# Redesigning a minibinder against a Synechococcus DUF985 protein

The target was a DUF985 domain-containing protein from an unclassified Synechococcus, possibly represented here by just one domain. The binder was a 65-residue miniprotein.

Target sequence: MNNLEGLIQQHQLKRHPEGGWYRELHRSTALVQRPDAAKRPGLTAILFLLPKDEISCWHRVVGADEAWIHIDGADLNLFQCKPDGSGLQETSLNRNNPLHVVPGGCWQAARCDGSYALVSCCVGPGFDFADFEMLRQQLESKRPVLPHPELI

Starting binder sequence: NFSFDLSELKKLELEYDKQMFYITLLDEMLKAGMTKEERLKYVKEHVKDLDKEGSKKFYDYIKKR

The two are predicted to dock like this:
Amino acid sequence: MNNLEGLIQQHQLKRHPEGGWYRELHRSTALVQRPDAAKRPGLTAILFLLPKDEISCWHRVVGADEAWIHIDGADLNLFQCKPDGSGLQETSLNRNNPLHVVPGGCWQAARCDGSYALVSCCVGPGFDFADFEMLRQQLESKRPVLPHPELI
Amino acid sequence: NFSFDLSELKKLELEYDKQMFYITLLDEMLKAGMTKEERLKYVKEHVKDLDKEGSKKFYDYIKKR
């Protein structure tokens, strides 16, 4: 069994529409109310596995911050832009630089710098698909121009 | 302009969790060249019976975008 297939089976991972593989490990039963009045779980956390030949395509979570926490594997290159597409920020996540938080509404994408990277992604207030947007799914006239078009 | 049949919708639901199912379904609709109006109609006619509450939320998601 190769290491990648073993991790997928061991952690019971499913495909993520953004790319990679994931499993939700936590969803708070306590609800919080956001400033926009939406009610969400207090926190959600997933395990996320990104293989060499996959990307996490440009996406955003509106109304919640997302923490990326490096667990194992190769460095993960995390890209972030402001909501209007400006201000590209690049972070290399690894054991020496293990945590970055993408603020709610910022665009994000990722690529693995090796065979795979294993991370946790924690969203607070907790994840709801109504907050999730992938760039390629946006009406073309409304898309910001983002760098790294290979990550769309 | 063929829309997914019910068996294909159930396959997607089994492959993804409930929340990612809707995002994945949107991706497939866009790949098929469906307009916004066609996607909204499809949700009302075919997805509602699978998940009444979630499909209403998904309809609103499509409508806002």

The site on the target combined strand residues such as His16, Tyr22 and Phe132, loop residues such as Pro17, Phe127 and Asp128, and helical residues including Phe129, Arg136 and Gln137. The binder faced it mainly with helices 2 and 4.

All structures were computer-generated, and their effects on binding were predicted, not measured. Each round made substitutions in the best binder so far, called the template, and was compared with it.

## Round 1: p.Phe58Leu

In helix 4, p.Phe58Leu gave a predicted gain and became the template. Binder Phe58 had rested against target Phe129, whereas the smaller leucine only grazed it. Meanwhile, binder Tyr16 left target Arg15 and Pro17, hydrogen-bonded to target His16 and packed against target Tyr22 and Glu24. Binder Gln19 lost contact with target Phe127. Removing bulk may have let helix 2 settle more favorably.

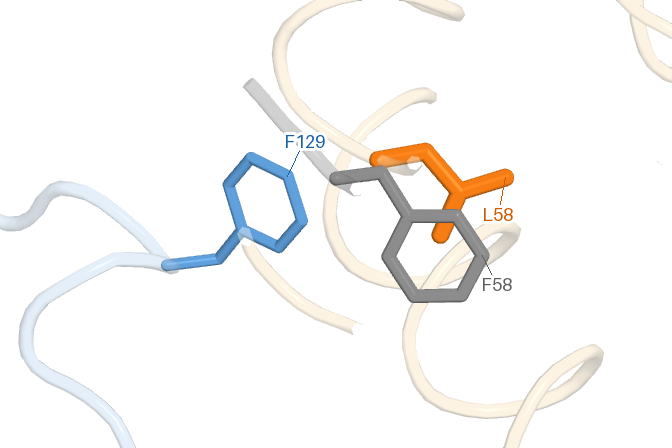
The p.Phe58Leu substitution beside target Phe129, with the old side chain gray, the new one orange and target residues blue. These views use one predicted model apiece and draw its polar contacts as dashes; the discussion ignores those that don't recur across predictions.

## Round 2: p.Met20Arg and p.Lys57Gly

Combining p.Met20Arg in helix 2 with p.Lys57Gly in helix 4 made predicted binding much weaker. No reliable pose emerged. In the template, Met20 lay against target His16, Pro17, Tyr22 and Phe127, while Lys57 formed a salt bridge with target Asp128 and touched Phe129. Arginine brought charge to a ring-lined patch, and glycine could not form the bridge; either might have contributed.

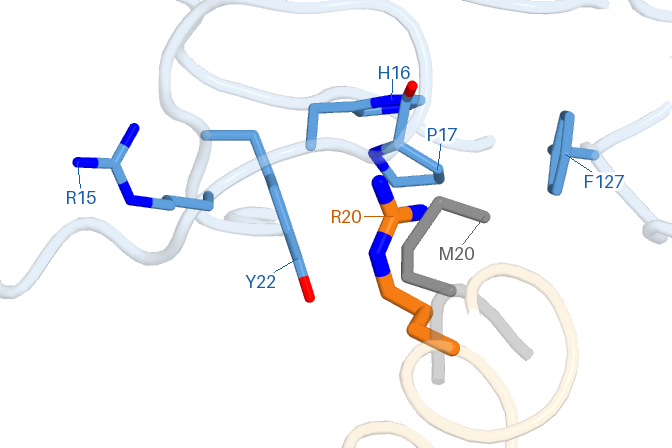
The p.Met20Arg substitution, overlaid on the template's pose, near target His16, Pro17, Tyr22 and Phe127.

## Round 3: p.Leu12Ile and p.Met20Phe

A predicted loss followed p.Leu12Ile, in a loop, together with p.Met20Phe. Binder Ile12 lacked leucine's faint contact with target Lys14, while Phe20 kept methionine's partners. Binder Tyr16 traded its contacts with target His16 and Tyr22 for hydrogen bonds to Glu24 and Thr44. The rigid phenyl ring may have displaced it, although the pair was not separated.

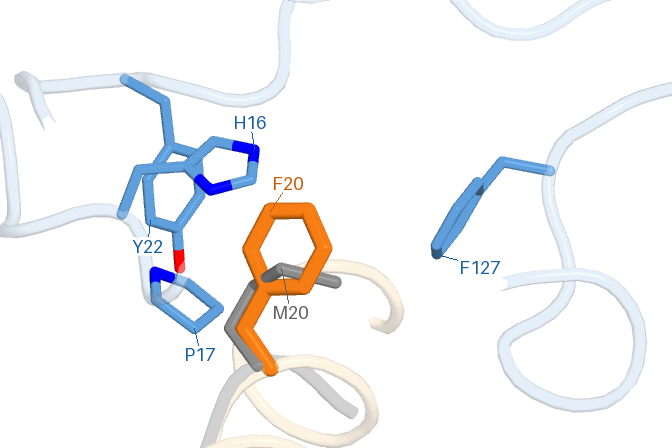
The p.Met20Phe substitution among target His16, Pro17, Tyr22 and Phe127.

## Round 4: p.Asp60Asn

On its own, p.Asp60Asn in helix 4 caused a large predicted loss. The variant could not be placed confidently. Binder Asp60 had made no consistent target contact, so the contacts did not explain why removing its charge mattered.

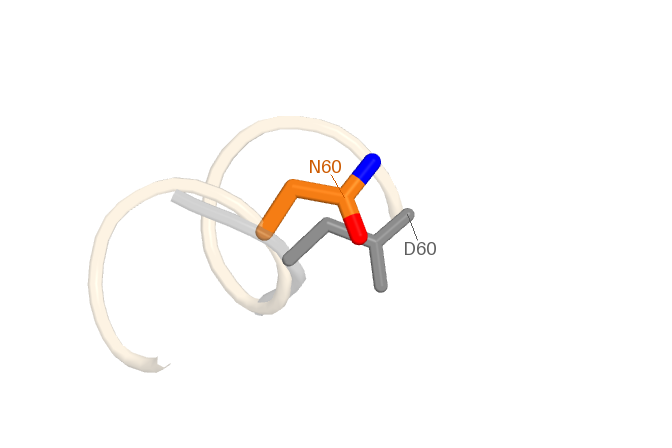
The p.Asp60Asn substitution, overlaid on the template's pose, with no target residue close enough to draw.

## Round 5: p.Asp17Asn and p.Met20Phe

With p.Asp17Asn and p.Met20Phe, both in helix 2, predicted binding was far weaker. Like aspartate, binder Asn17 touched target Lys14 and hydrogen-bonded to target Tyr22, but it no longer packed against that ring. Binder Phe20 kept methionine's contacts, and Tyr16 again lost its bond to target His16. The drop exceeded that in round 3, perhaps because a negative charge suited the neighborhood of Lys14.

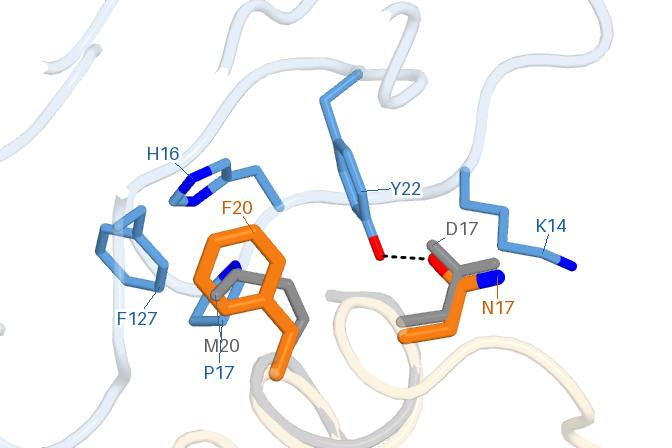
The p.Asp17Asn and p.Met20Phe substitutions near target Lys14, His16, Pro17, Tyr22 and Phe127.

## Round 6: p.Tyr16Leu and p.Thr24Val

The helix 2 pair p.Tyr16Leu and p.Thr24Val produced a large predicted loss. Its pose was uncertain. Binder Tyr16 had bonded to target His16 and packed against it and target Tyr22, Glu24, Ile46 and Phe127, whereas Thr24 merely brushed target Pro17. Losing tyrosine's ring and hydroxyl seemed the likelier cause, though this was not isolated.

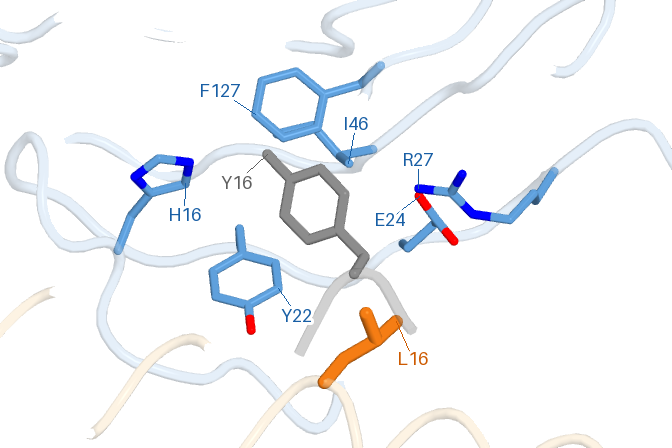
The p.Tyr16Leu substitution, overlaid on the template's pose, near target His16, Tyr22, Glu24, Ile46 and Phe127.

## Round 7: p.Tyr16Ser and p.Met20Phe

Predicted binding fell sharply with p.Tyr16Ser and p.Met20Phe. The model found no dependable arrangement. Serine offered a hydroxyl but was probably too short to span the target surface that tyrosine had covered. Binder Phe20 had retained a pose in earlier rounds, which cast suspicion on Ser16.

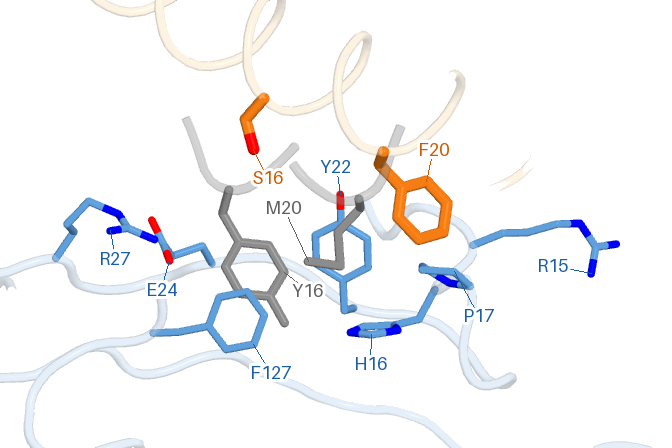
The p.Tyr16Ser and p.Met20Phe substitutions, overlaid on the template's pose, near target His16, Pro17, Tyr22, Glu24 and Phe127.

## Round 8: p.Gln19Ile and p.Met20Ile

The adjacent helix 2 substitutions p.Gln19Ile and p.Met20Ile brought a large predicted loss. No trustworthy pose remained. Binder Gln19 had packed against target Asp128 and Phe129 and hydrogen-bonded to the latter's backbone. Isoleucine's side chain could not make that bond, and its branching may also have fitted poorly in place of methionine.

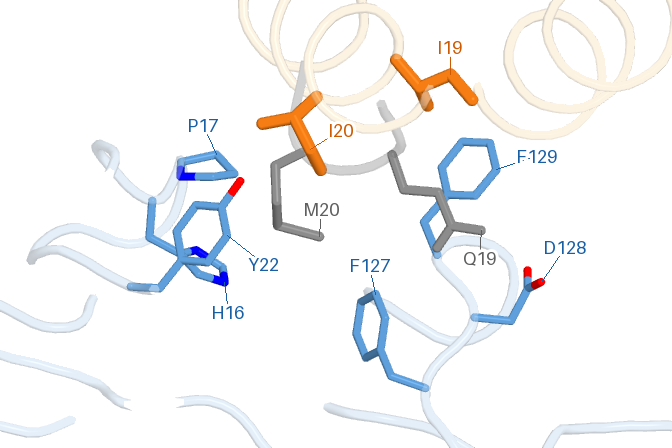
The p.Gln19Ile and p.Met20Ile substitutions, overlaid on the template's pose, near target His16, Pro17, Tyr22, Phe127, Asp128 and Phe129.

## Round 9: p.Leu26Ala and p.Lys57Arg

Pairing p.Leu26Ala in helix 2 with p.Lys57Arg made predicted binding stronger, and both entered the template. Binder Ala26 only skimmed target Gln137, which leucine had packed against. Binder Arg57 preserved the salt bridge to target Asp128 and the contact with Phe129.

Elsewhere, binder Asp27 reached target Met134, binder Tyr61 packed against Gln137, and binder Arg65 formed a backbone-to-backbone hydrogen bond with target Leu139. Binder Tyr16 stopped packing against target His16 but kept its hydrogen bond. Alanine may have made room around Gln137, or arginine's broad charged group may have suited Asp128 better; neither could be credited alone.

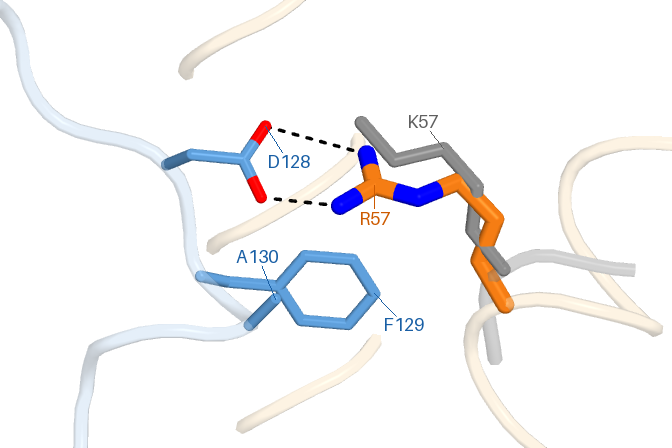
The p.Lys57Arg substitution beside target Asp128, Phe129 and Ala130.

## Round 10: p.Asp17Arg and p.Ile23Val

A large predicted loss came with p.Asp17Arg and p.Ile23Val in helix 2. The binder's placement became uncertain. Arginine reversed the charge beside target Lys14, possibly causing repulsion. Valine shortened a side chain that had nestled against target Pro17, Phe129 and Phe132, and may have left a gap.

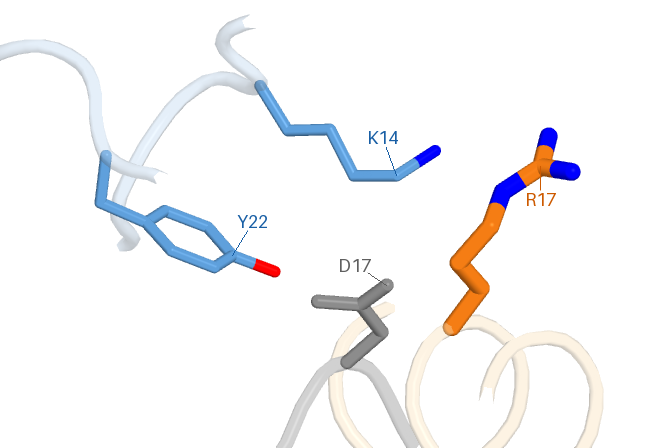
The p.Asp17Arg substitution, overlaid on the template's pose, near target Lys14 and Tyr22.

## Round 11: p.Tyr22Asn

Predicted binding was much weaker after p.Tyr22Asn in the binder's helix 2. Asparagine still touched target Phe129, but the pose shifted, and binder Tyr16 lost its bond to target His16 and its packing against target Tyr22 and Glu24. The larger aromatic side chain had probably helped hold the helix in position.

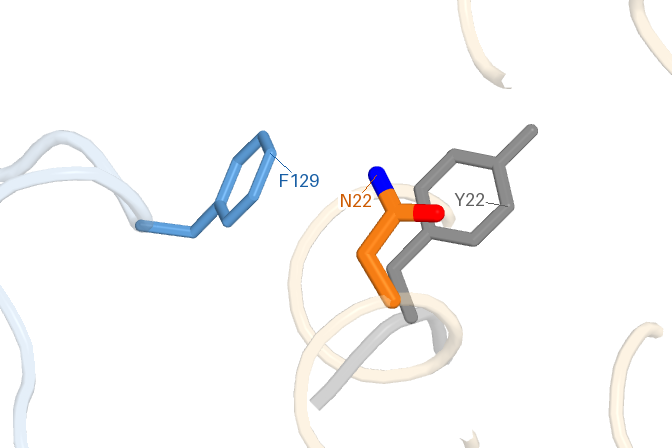
The binder's p.Tyr22Asn substitution beside target Phe129.

## Round 12: p.Leu12Phe and p.Met20Arg

Together, p.Leu12Phe and p.Met20Arg gave a predicted loss. Binder Phe12 made no lasting target contact. Arg20 hydrogen-bonded to target His16 and packed against it and target Tyr22, but lacked methionine's contacts with Pro17 and Phe127. Binder Tyr16 lost its own bond to His16, and Asp17 its packing against target Tyr22. The new bond apparently did not compensate. This milder outcome suggested that p.Lys57Gly had contributed in round 2.

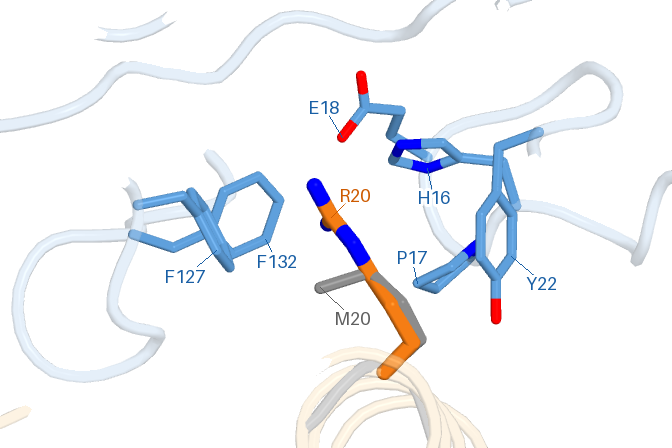
The p.Met20Arg substitution among target His16, Pro17, Tyr22 and Phe127.

## Round 13: p.Tyr16Trp and p.Asp27Glu

The helix 2 substitutions p.Tyr16Trp and p.Asp27Glu greatly weakened predicted binding. Binder Trp16 kept tyrosine's packing partners and added target Thr44, but lost the bond to His16. Binder Glu27 retained the salt bridge to target Arg136 and bonded to Gln137 while leaving Met134. Binder Ile23 lost its backbone bond to Gln137, and Asp17 its packing against target Tyr22. Either larger side chain may have disturbed the fit.

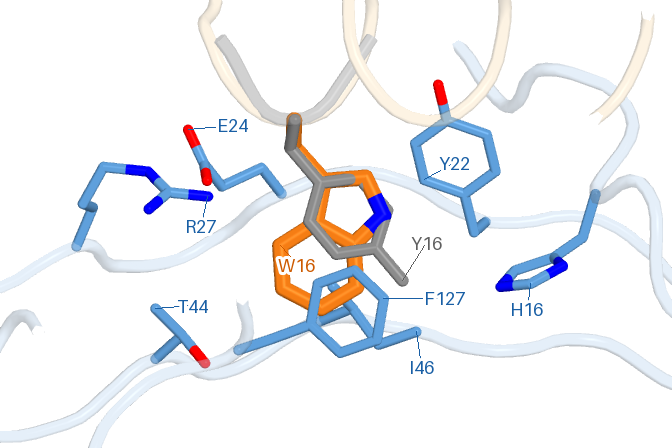
The p.Tyr16Trp substitution near target His16, Tyr22, Glu24, Thr44, Ile46 and Phe127.

## Round 14: p.Met20Leu and p.Leu58Ile

For p.Met20Leu with p.Leu58Ile, the result was a predicted loss. Binder Leu20 kept methionine's partners, and Ile58, like leucine, scarcely reached target Phe129. The contacts offered no explanation, though altered branching might have changed the fit.

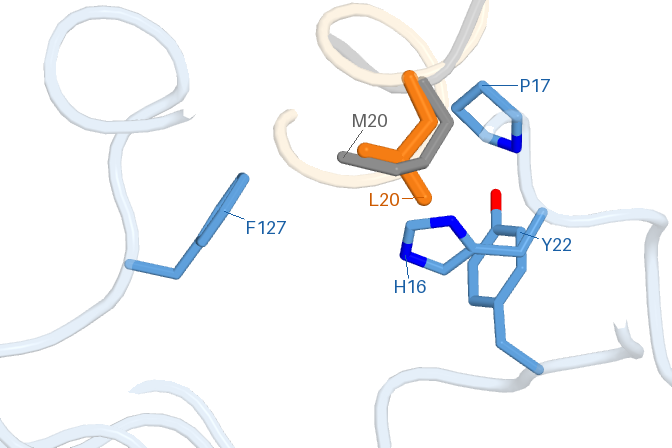
The p.Met20Leu substitution among target His16, Pro17, Tyr22 and Phe127.

## Round 15: p.Arg57Ser

The single substitution p.Arg57Ser led to a large predicted loss. Serine lost the salt bridge to target Asp128 and hardly touched Phe129. Binder Tyr16 also left target His16, Tyr22 and Glu24 for Arg15. A long, positive side chain at position 57, whether lysine or arginine, appeared to steady the wider interface.

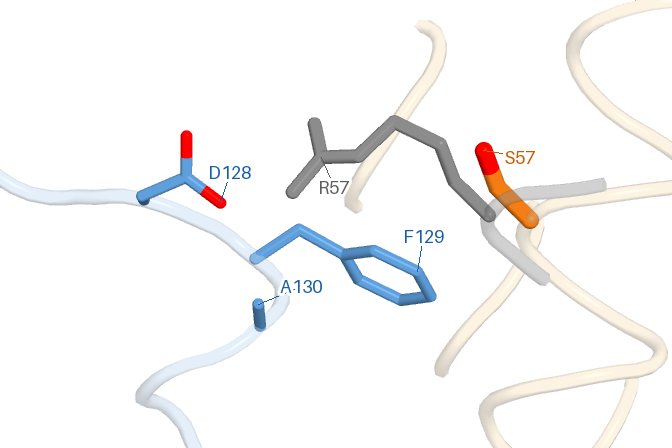
The p.Arg57Ser substitution beside target Asp128, Phe129 and Ala130.

## Round 16: p.Asp17Ile and p.Gln19Asn

Predicted binding dropped steeply with p.Asp17Ile and p.Gln19Asn. No convincing pose was found. Isoleucine lacked both the charge near target Lys14 and a group to bond with target Tyr22. Asparagine kept an amide but may have been too short for glutamine's bonds to target Asp128 and the Phe129 backbone.

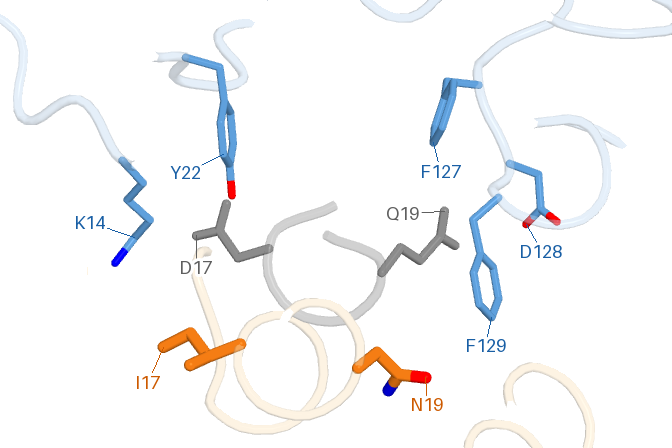
The p.Asp17Ile and p.Gln19Asn substitutions, overlaid on the template's pose, near target Lys14, Tyr22, Asp128 and Phe129.

## Round 17: p.Gln19Val

Made alone, p.Gln19Val yielded a large predicted loss. The complex could not be modelled reliably. Valine had neither glutamine's reach nor its amide for bonding to target Asp128 and Phe129. Together with rounds 8 and 16, this suggested that both features mattered.

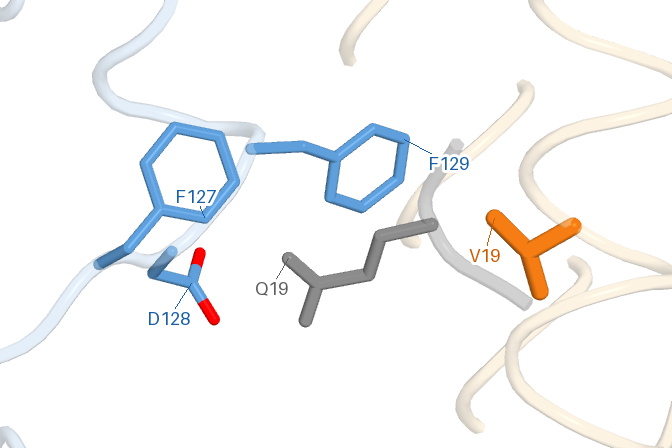
The p.Gln19Val substitution, overlaid on the template's pose, near target Phe127, Asp128 and Phe129.

## Round 18: p.Ile23Lys and p.Arg65Glu

Introducing p.Ile23Lys with the C-terminal p.Arg65Glu left predicted binding far weaker. Binder Lys23 touched target Phe132 and bonded to Gln137 but lost Pro17 and Phe129. Glu65 made no stable contact, whereas arginine had bonded to the target backbone at Ala130, Phe132 and Leu139 and packed against Gln138. Binder Asp27 also lost its salt bridge to target Arg136. New contacts, including binder Glu15 with target Arg27, apparently could not offset these losses.

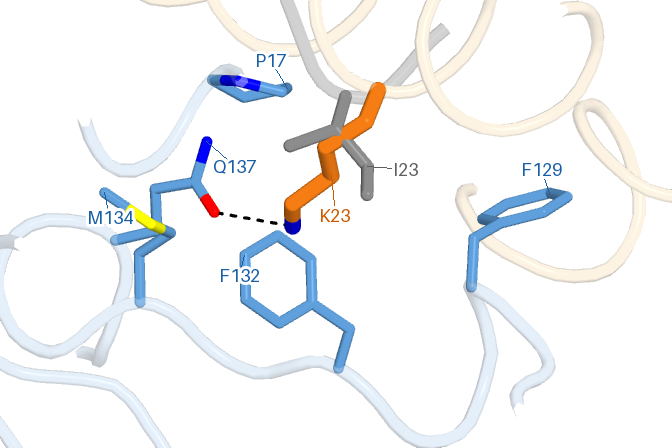
The p.Ile23Lys substitution near target Pro17, Phe129, Phe132, Met134 and Gln137.

## Round 19: p.Glu8Ile

In helix 1, p.Glu8Ile left predicted binding essentially unchanged, and the template was retained. Neither side chain engaged the target consistently, which probably explained the tolerance.

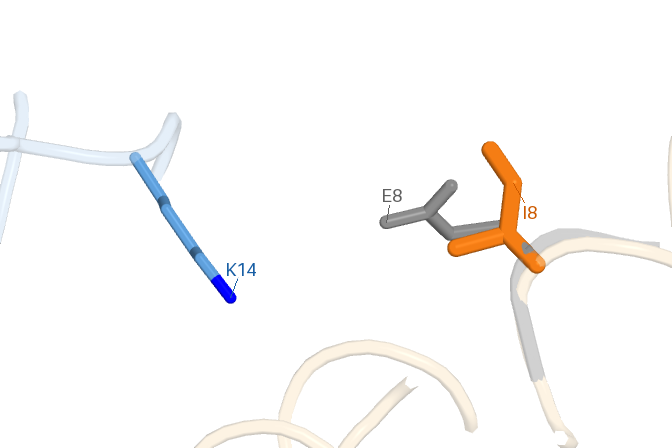
The p.Glu8Ile substitution with target Lys14.

## The final design

The best design came from round 9 and carried p.Leu26Ala, p.Lys57Arg and p.Phe58Leu. Its interface was modelled with confidence, and its predicted binding was far stronger than the starting binder's.

Final binder sequence: NFSFDLSELKKLELEYDKQMFYITLADEMLKAGMTKEERLKYVKEHVKDLDKEGSKRLYDYIKKR

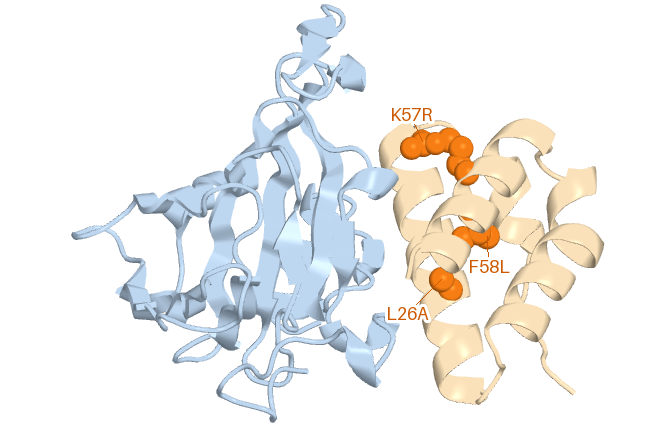
The whole final complex, with the target pale blue, the binder pale orange and side chains differing from the start as orange spheres.

## What this target wanted from a binder

The predictions favored a helix 2 that combined close packing with well-placed polar groups. Single substitutions gave the clearest evidence: binder position 19 favored glutamine's long amide beside target Asp128 and Phe129, and position 22 an aromatic ring against Phe129. On helix 4, position 57 favored a long, positive side chain for target Asp128, and position 58 leucine over phenylalanine.

Paired substitutions gave more tentative support to binder Tyr16 bonding with target His16, acidic Asp17 near target Lys14 and Tyr22, flexible Met20 against target Pro17 and Phe127, and hydrophobic Ile23 against target Phe129 and Phe132. The same caution applied to binder Asp27 pairing with target Arg136, Arg65 bonding to the target backbone, and a small side chain at position 26. Binder Leu30 and Tyr61 contacted target Gln137 but were never varied.

The predictions argued against shortening binder residues 19, 22 or 57, and against neutralizing Asp60 despite its lack of steady contact. Less certainly, they disfavored replacing Tyr16 or Met20, reversing the charge at 17 or 65, and placing a charge at 23.